Editing a nanobody against a Ferrovibrio DUF6624 protein

The target was a DUF6624 domain-containing protein from Ferrovibrio: MDQSLRQKLIGMVEDARRLRAVLAADGSLFQGYNEQLRNLHNTHAKTLADIVDAKGWPGRMLVGEDGAAAAWMIVQQAIGLPRFMRACLEVIEAAAAKGDVPRWQVALLTDRICWLEGRPQVYGTQFDWDANGELSPVPIADEATVDARRALADLIPLVDGIRQRRTEAKQNGESAPPANEAATRRRDFDDWAKAIGWRS

The starting binder was a nanobody of 119 residues: EVQLLESGGGLVQPGGSLRLSCAASGRTLDRYIMAWFRQAPGKERELVSEIIFGVLKLYADSVKGRFTISRDNSKNTLYLQMNSLKPEDTAVYYCNAQQDYLDPGSQYWGQGTLVTVSS

In silico complex, binder last:
């Protein structure tokens, strides 16, 4: 176990927590994806990229359970660095094959990349508001067999996942944006994804 | 349906201790980020402590060394051990579970438990 690397990863997540606490206290955390938080996430992703390049994926064997949790939090938030997130999926898949990363993390990262790229997802873990104003999975490749894939990744059946996610959103007072705002948000997201290098 | 139920709040003198519990029902939240927040009268809700996937523990600077977050995986219960309590710790304490910081709709909140620290 590399204790120095473990503490470095934990420290990065502690810094993100401190920033989120400040932004929550002044209310700006809830005003879209905050620019300071985005910059910190990108900085952490670049540091993690150097770690992965030098040492491979920092799984539980290299950095312990808490260091590995920190690395997962960092890569999940690295949506500003497409090449890095794509490269991480490959090394995380290899680590999961050795039991060093949970299979559910592979599934979530796979689907997040699919969603960012505008491709059908594999496991049905990414959600958006549909035309009926309901929170629904983004299109799934080969949906008829999705529950077999979900079971292999230690995910609950899709119908239960949908119910769970809708319950969470309702308890938090979330609802679909008006149709004209929804269209604008989808266009803005697509423009951003192209500019960053997720699409086209 | 998932519910988060806090308990263990009460009245305590400065320097005292309390242990808060948050029992989750309906399903296991082992893949969630669980947290304690608090809200004092007239103030915004403040993040006190987090435990990520049951293993990574984080604390606000104001409580570091005095509070300990923990999770009993077998009981699906989150704890906050509060030692060396001060009057400024007086607040309603809320349990929270969140799956993804980038998706605020992926979270649950408890109803809160009142902690009062006074002579």
């Amino acid at each position: 176990m590399d204790q120095s690397l473990r503490q470095k990863l934990i420290g990065m997540v502690e810094d993100a927590r401190r920033l989120r606490a400040v932004l929550a206290a002044d209310g700006s955390l809830f005003q879209g994806y905050n620019e300071q938080l985005r910059n910190l996430h990108n900085t952490h992703a670049k540091t993690l990229a150097d770690i992965v390049d030098a040492k491979g994926w920092p799984g539980r064997m290299l950095v312990g359970e808490d260091g590995a949790a920190a690395a997962w939090m960092i890569v999940q938030q690295a949506i500003g660095l497409p090449r890095f997130m794509r490269a991480c999926l490959e090394v995380i898949e290899a680590a999961a094959a050795k039991g060093d990363v949970p299979r559910w993390q592979v599934a979530l990262l796979t689907d997040r990349i699919c969603w960012l790229e505008g491709r059908p997802q594999v496991y049905g873990t990414q959600f958006d508001w549909d035309a009926n104003g309901e929170l629904s999975p983004v299109p799934i490749a080969d949906e008829a067999t999705v529950d077999a894939r979900r079971a292999l990744a230690d995910l609950i059946p899709l119908v239960d996942g949908i119910r769970q996610r809708r319950t969470e959103a309702k308890q938090n007072g979330e609802s679909a944006p008006p149709a004209n705002e929804a269209a604008t948000r989808r266009r803005d997201f697509d423009d951003w994804a192209k500019a960053i290098g997720w699409r086209s | 349906e998932v519910q988060l139920l806090e308990s263990g709040g009460g009245l305590v003198q400065p320097g005292g201790s309390l242990r808060l519990s948050c029992a989750a029902s309906g399903r296991t939240l082992d893949r969630y980020i669980m947290a304690w927040f608090r809200q004092a009268p007239g103030k915004e809700r403040e993040l006190v402590s987090e435990i990520i996937f049951g293993v990574l523990k984080l604390y606000a600077d104001s409580v570091k060394g005095r509070f300990t977050i923990s999770r009993d995986n077998s009981k699906n219960t989150l704890y906050l051990q509060m030692n060396s309590l001060k009057p400024e710790d007086t607040a309603v304490y809320y349990c929270n579970a969140q799956q993804d910081y980038l998706d605020p709709g992926s979270q649950y909140w408890g109803q809160g438990t009142l902690v009062t620290v006074s002579s």

The site was mostly helical. The binder's second loop, CDR2, covered a hydrophobic patch around target Trp72, Met73 and Trp104. Charged target residues flanked it: Arg17, Arg18 and Arg20 on one helix, Arg165 and Glu168 on another. Numbering runs sequentially along each chain, without an antibody scheme, and all edits are to the binder. The structures and binding effects here were predicted, and none was measured.

Arg31 to Ile with Asp103 to Glu was predicted to render the binder far less potent than the starting design. Binder Arg31, in CDR1, had rested against target Trp104 and hydrogen-bonded to the backbone of target Asp154, a bond isoleucine's side chain cannot make. Binder Asp103, in CDR3, had paired with target Arg165. The mutant could not be placed reliably, and the starting design remained the current lead.

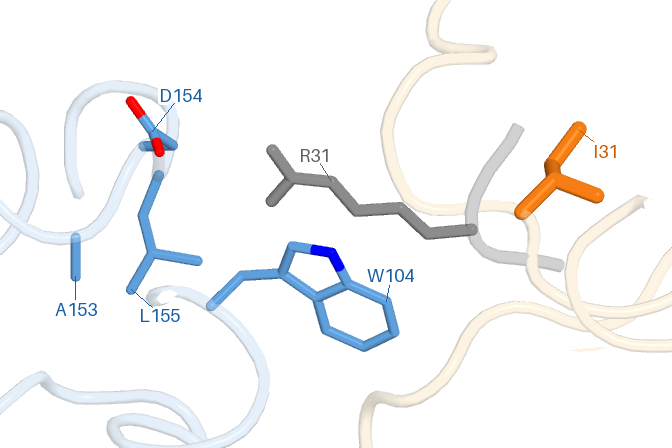
Arg31 to Ile is overlaid on the earlier pose near target Trp104 and Asp154, with the old side chain gray, the new one orange and target residues blue. Throughout, dashed lines are the polar contacts of just the one model drawn; the text goes by what most predictions agree on, which may be fewer bonds.

In CDR1, Arg31 to Tyr, Tyr32 to Gln and Ile33 to Phe greatly hindered predicted binding. The original residues had met target Trp104, Asp154, Glu168 and Met73. No dependable arrangement emerged to show which change mattered, and the edits were dropped.

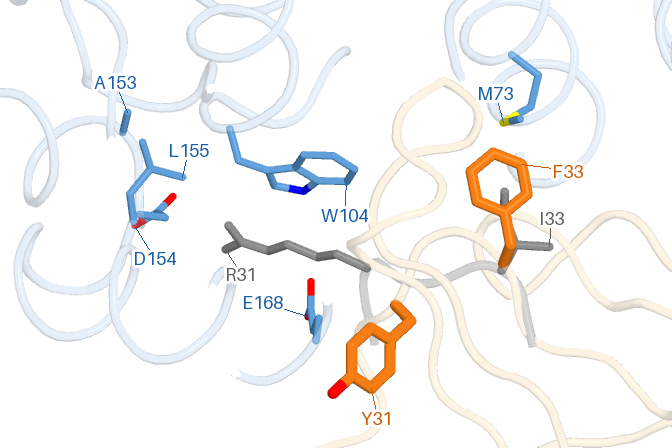
Arg31 to Tyr and Ile33 to Phe are overlaid on the earlier pose near target Met73, Trp104 and Asp154.

In CDR3, Gln99 to Arg, Asp103 to Asn and Gly105 to Arg had a favorable computed effect on binding. Binder Gln99 had only grazed target Glu168, whereas arginine formed a salt bridge with it, despite lying against the like-charged target Arg165. Binder Arg105 reached target Phe30. These gains perhaps outweighed losing position 103's salt bridge to target Arg165 and position 105's backbone hydrogen bonds. This mutant became the current lead.

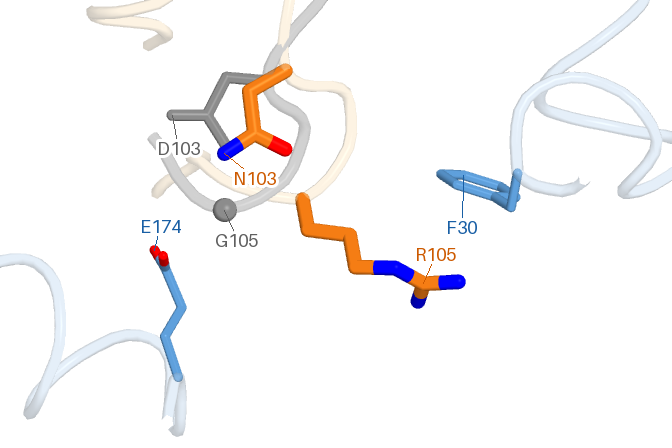
Gly105 to Arg and Asp103 to Asn appear near target Phe30 and Glu174, with the old binder overlaid on the new pose.

With Thr28 to Asn, Arg31 to His and Arg105 to Gly in place, predicted binding fell sharply. Binder Thr28 had no lasting contact, so the likelier causes were the loss of binder Arg31 from target Trp104 and Asp154, or of binder Arg105 from target Phe30. The mutant had no trustworthy placement and was set aside.

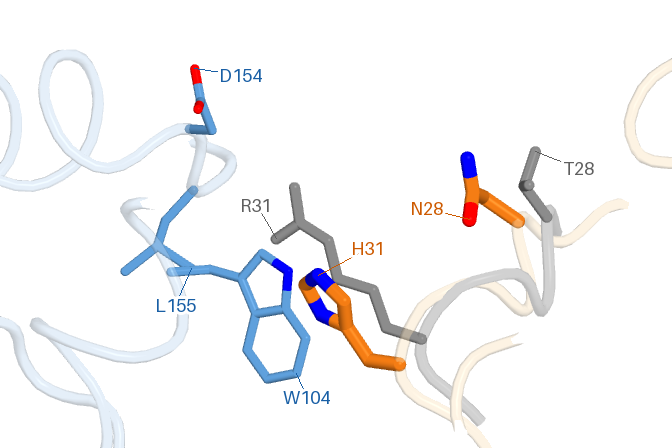
Arg31 to His and Thr28 to Asn are shown with target Trp104, Asp154 and Leu155.

Carrying Arg99 to Ile, Asn103 to Asp and Tyr108 to Pro, the binder was severely impaired in modelled binding. Binder Ile99 offered target Glu168 a backbone hydrogen bond in place of a salt bridge, and binder Pro108 lost tyrosine's hold on target Glu168 and Gln171. The restored aspartate did not recover its salt bridge. A looser grip on this helix plausibly explained the result, and the current lead stood.

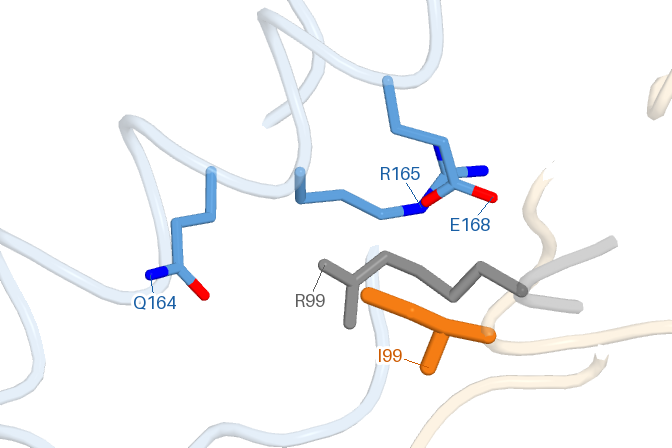
Arg99 to Ile is shown with target Gln164, Arg165 and Glu168.

The mutant with Thr28 to Asn, Ile33 to Phe and Gln98 to Leu was expected to bind much less strongly than the current lead. Binder positions 28 and 98 made little or no contact before or after. Position 33 switched from target Arg17 to Met73, while binder Ile52 and Phe53 lost that methionine, suggesting that the larger ring displaced CDR2. The edits were not kept.

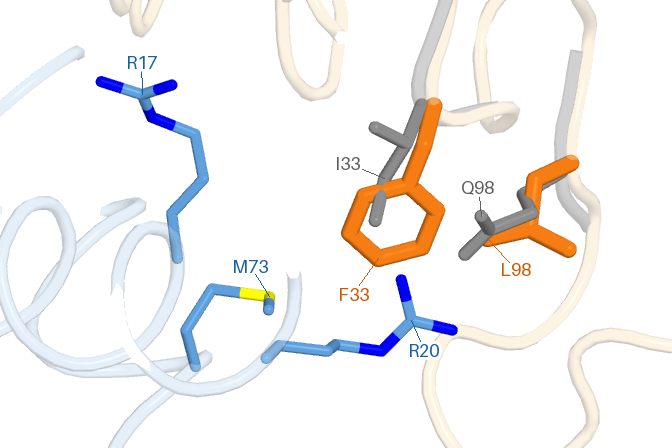
Ile33 to Phe and Gln98 to Leu are shown with target Arg17, Arg20 and Met73.

Arg31 to Tyr with Leu58 to Val was predicted to make the binder far less potent. Tyrosine replaced the arginine that had bonded to target Asp154, and valine shortened a CDR2 side chain that had lain against target Glu14 and Arg17. Either could have contributed, but the complex was too uncertain to tell, and both were discarded.

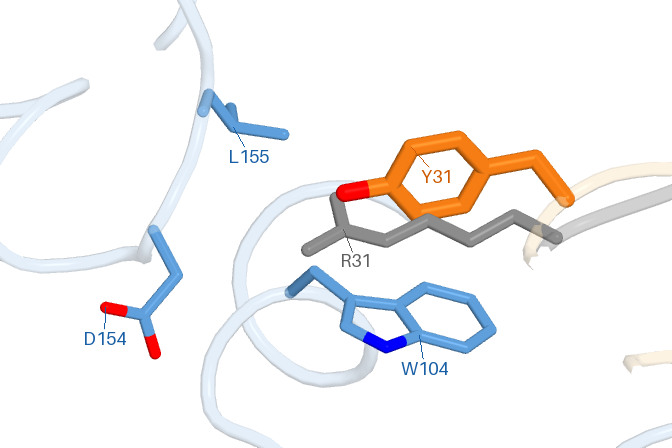
Arg31 to Tyr is shown with target Trp104, Asp154 and Leu155.

For this binder, Tyr101 to Arg with Pro104 to His helped predicted binding. Binder Arg101 stayed against target Met73 but gave up a hydrogen bond to target Gln76 and sat beside the positive target Arg20. Binder His104 kept proline's contact with target Phe30 but not Leu29. Elsewhere, target Arg17 exchanged its salt bridge with binder Glu50 for one with binder Asp61. The contacts did not readily explain the gain, but this mutant became the current lead.

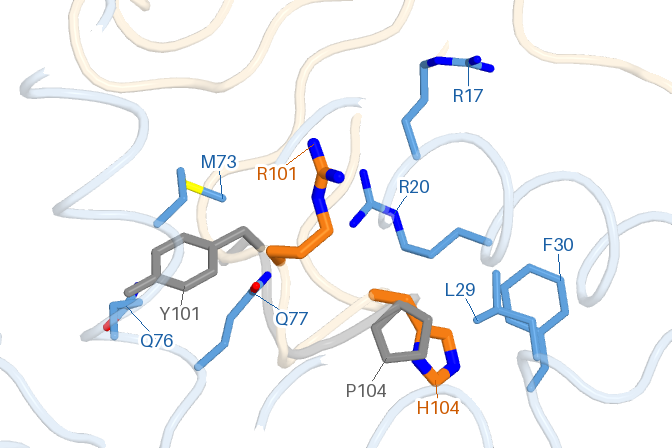
Tyr101 to Arg and Pro104 to His are shown with target Arg20, Leu29, Phe30, Met73 and Gln76.

The computed effect of Ser106 to His with Tyr108 to Phe was roughly neutral for binding. Binder position 106 only brushed the target in either form. Binder Phe108 lost the hydrogen bond to target Glu168 but still lay against it and target Gln171, suggesting that the ring mattered more than the hydroxyl. The current lead was retained.

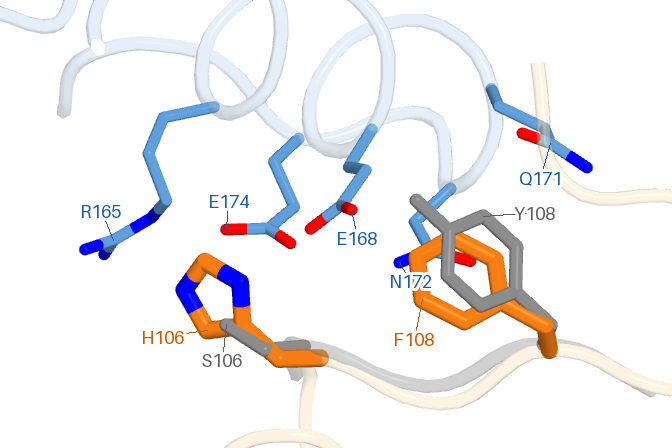
Tyr108 to Phe and Ser106 to His are shown with target Arg165, Glu168, Gln171 and Asn172.

With Glu50 to His, Phe53 to Ile and Arg99 to Gly in place, modelled binding fell steeply. Binder Glu50 had been only lightly engaged, but binder Phe53 had covered target Trp72, Met73 and Trp104, a surface suited to an aromatic ring. Glycine also removed the side chain that paired with target Glu168. No convincing complex formed, and the edits were dropped.

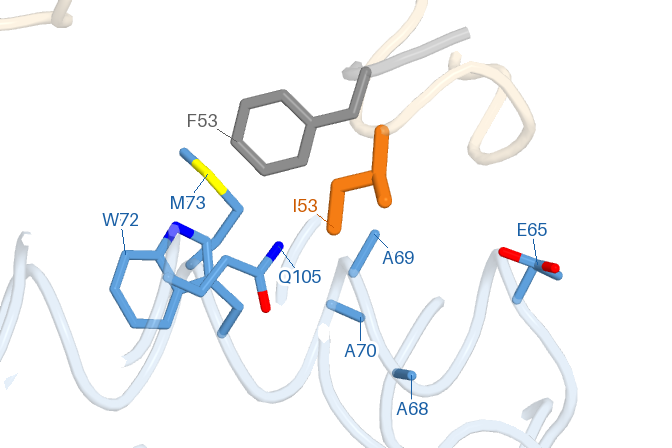
Phe53 to Ile is overlaid on the earlier pose near target Ala69, Trp72 and Met73.

Carrying Arg31 to Met, Leu56 to Asn and Ser106 to Asn, the binder was greatly impaired in predicted binding. Methionine lacks arginine's hydrogen-bond donors for target Asp154. Binder Leu56 had nestled among target Ile10, Asp66, Ala69 and Ala70, a largely nonpolar spot probably ill suited to asparagine, while binder Ser106 had been peripheral. The mutant's position was unresolved, and the current lead stayed.

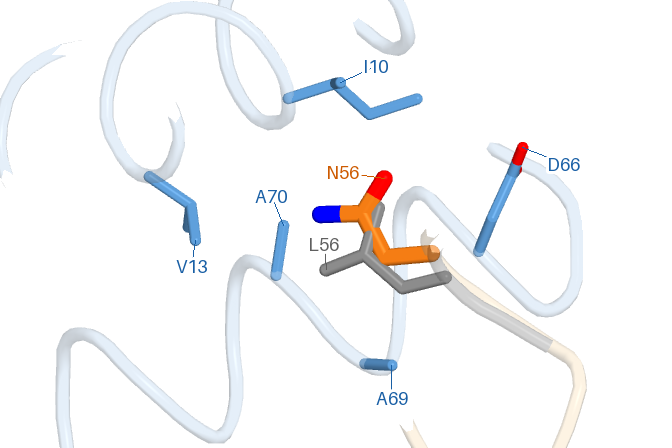
Leu56 to Asn is overlaid on the earlier pose near target Ile10, Asp66, Ala69 and Ala70.

The mutant with Arg101 to Tyr, Asn103 to Gly and Gln107 to Asn was expected to bind more strongly, and became the current lead. Binder Tyr101 now settled against target Trp72, Met73 and Leu108, and the like-charge pairing with target Arg20 was gone. Binder Asn107 preserved a backbone hydrogen bond to target Asn172. Binder Gly103 made no stable contact, but its flexibility may have helped the returning tyrosine find this new seat.

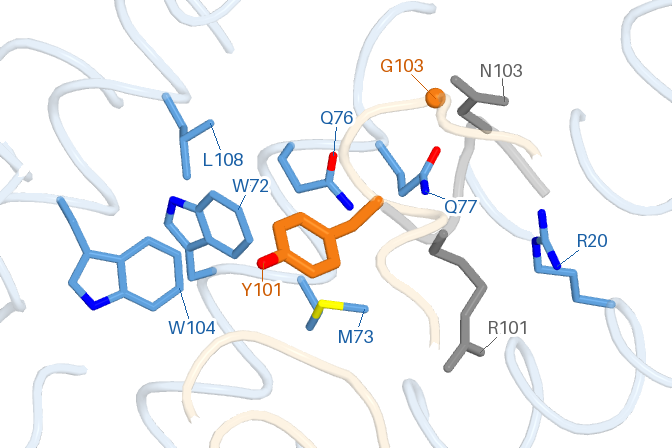
Arg101 to Tyr and Asn103 to Gly are shown with target Arg20, Trp72, Met73 and Leu108.

Lys57 to Thr, His104 to Pro and Arg105 to Gly were predicted to leave the binder far less potent. Binder Lys57 and Arg105 had made only glancing contact, but binder His104 had come to hydrogen-bond with and lean on target Arg165. Proline bonded to that arginine through its backbone and reached target Asp128, Trp129 and Leu135, while binder Asp100 lost a salt bridge to target Arg17. The loop may have shifted unfavorably, and the edits were not kept.

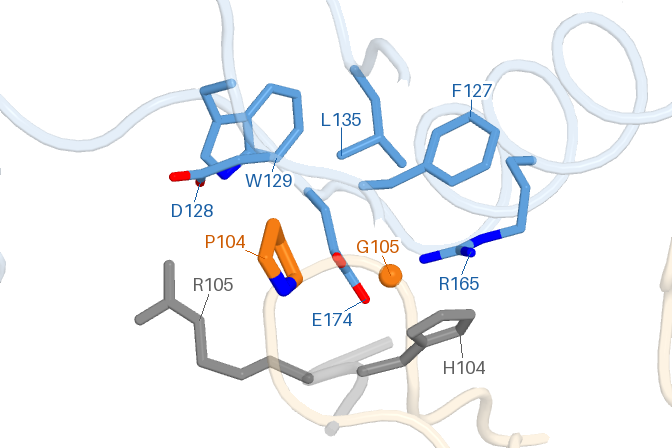
His104 to Pro and Arg105 to Gly appear near target Trp129, Leu135 and Arg165, with the old binder overlaid on the new pose.

Arg31 to Asp with Glu50 to Pro strongly hindered computed binding. Aspartate would bring a negative charge toward target Asp154, and proline removed a salt bridge to target Arg17 and may have distorted the binder's strand. With no reliable structure, these remained inferences, and the current lead stood.

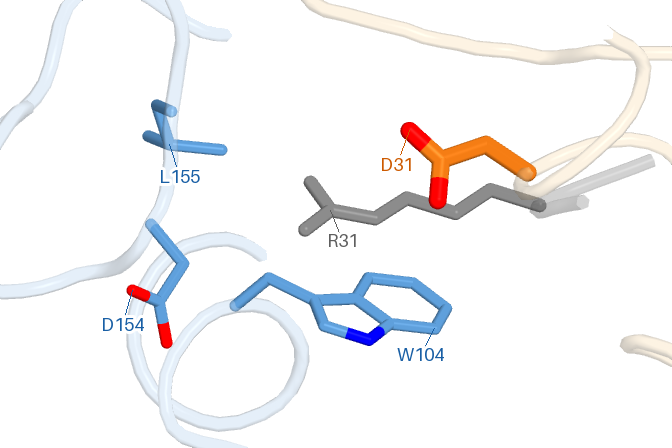
Arg31 to Asp is overlaid on the earlier pose near target Trp104, Asp154 and Leu155.

The predicted effect of Ile33 to Pro, Gln98 to His and His104 to Pro was unfavorable for binding. Binder position 33 remained marginal, and binder His98 gained a hydrogen bond to target Arg17. Binder Pro104 met target Phe127 and Leu135 but held target Arg165 only by a backbone bond. Losing histidine there may have outweighed the new contacts, and the mutant was set aside.

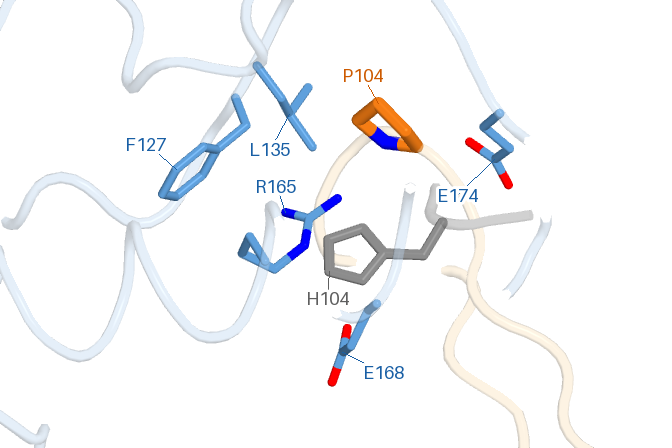
His104 to Pro is shown with target Phe127, Leu135 and Arg165.

The best design overall carried Gln99 to Arg, Asp103 to Gly, Pro104 to His, Gly105 to Arg and Gln107 to Asn, all in CDR3. It was predicted to bind far better than the start, with a confidently modelled interface.

Its sequence was: EVQLLESGGGLVQPGGSLRLSCAASGRTLDRYIMAWFRQAPGKERELVSEIIFGVLKLYADSVKGRFTISRDNSKNTLYLQMNSLKPEDTAVYYCNAQRDYLGHRSNYWGQGTLVTVSS

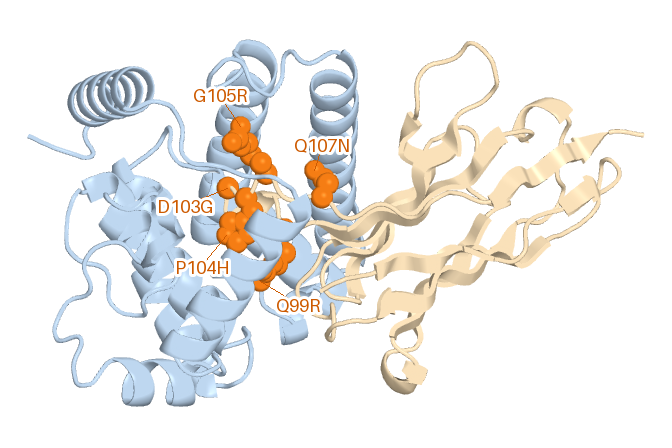
The final complex shows the target in pale blue and the binder in pale orange, with side chains that differ from the start as orange spheres.

Because edits always came in groups, lessons about single positions remained inferences. The predictions favored a hydrophobic center, with aromatic rings at binder positions 53 and 101 against target Trp72 and Met73, and leucine at 56 beside target Ala69 and Ala70. They also favored arginine at binder position 31, against target Trp104 and Asp154: every mutant replacing it fared far worse.

Around that center, the predictions favored complementary polar groups: binder Arg99 for target Glu168, binder His104 for target Arg165, and acids at binder positions 50, 61 and 100 for target Arg17, Arg18 and Arg20. Either tyrosine or phenylalanine appeared to suit binder position 108. They disfavored mutants with a bulky ring at 33, a polar residue at 56, or proline introduced at 33, 50, 104 or 108.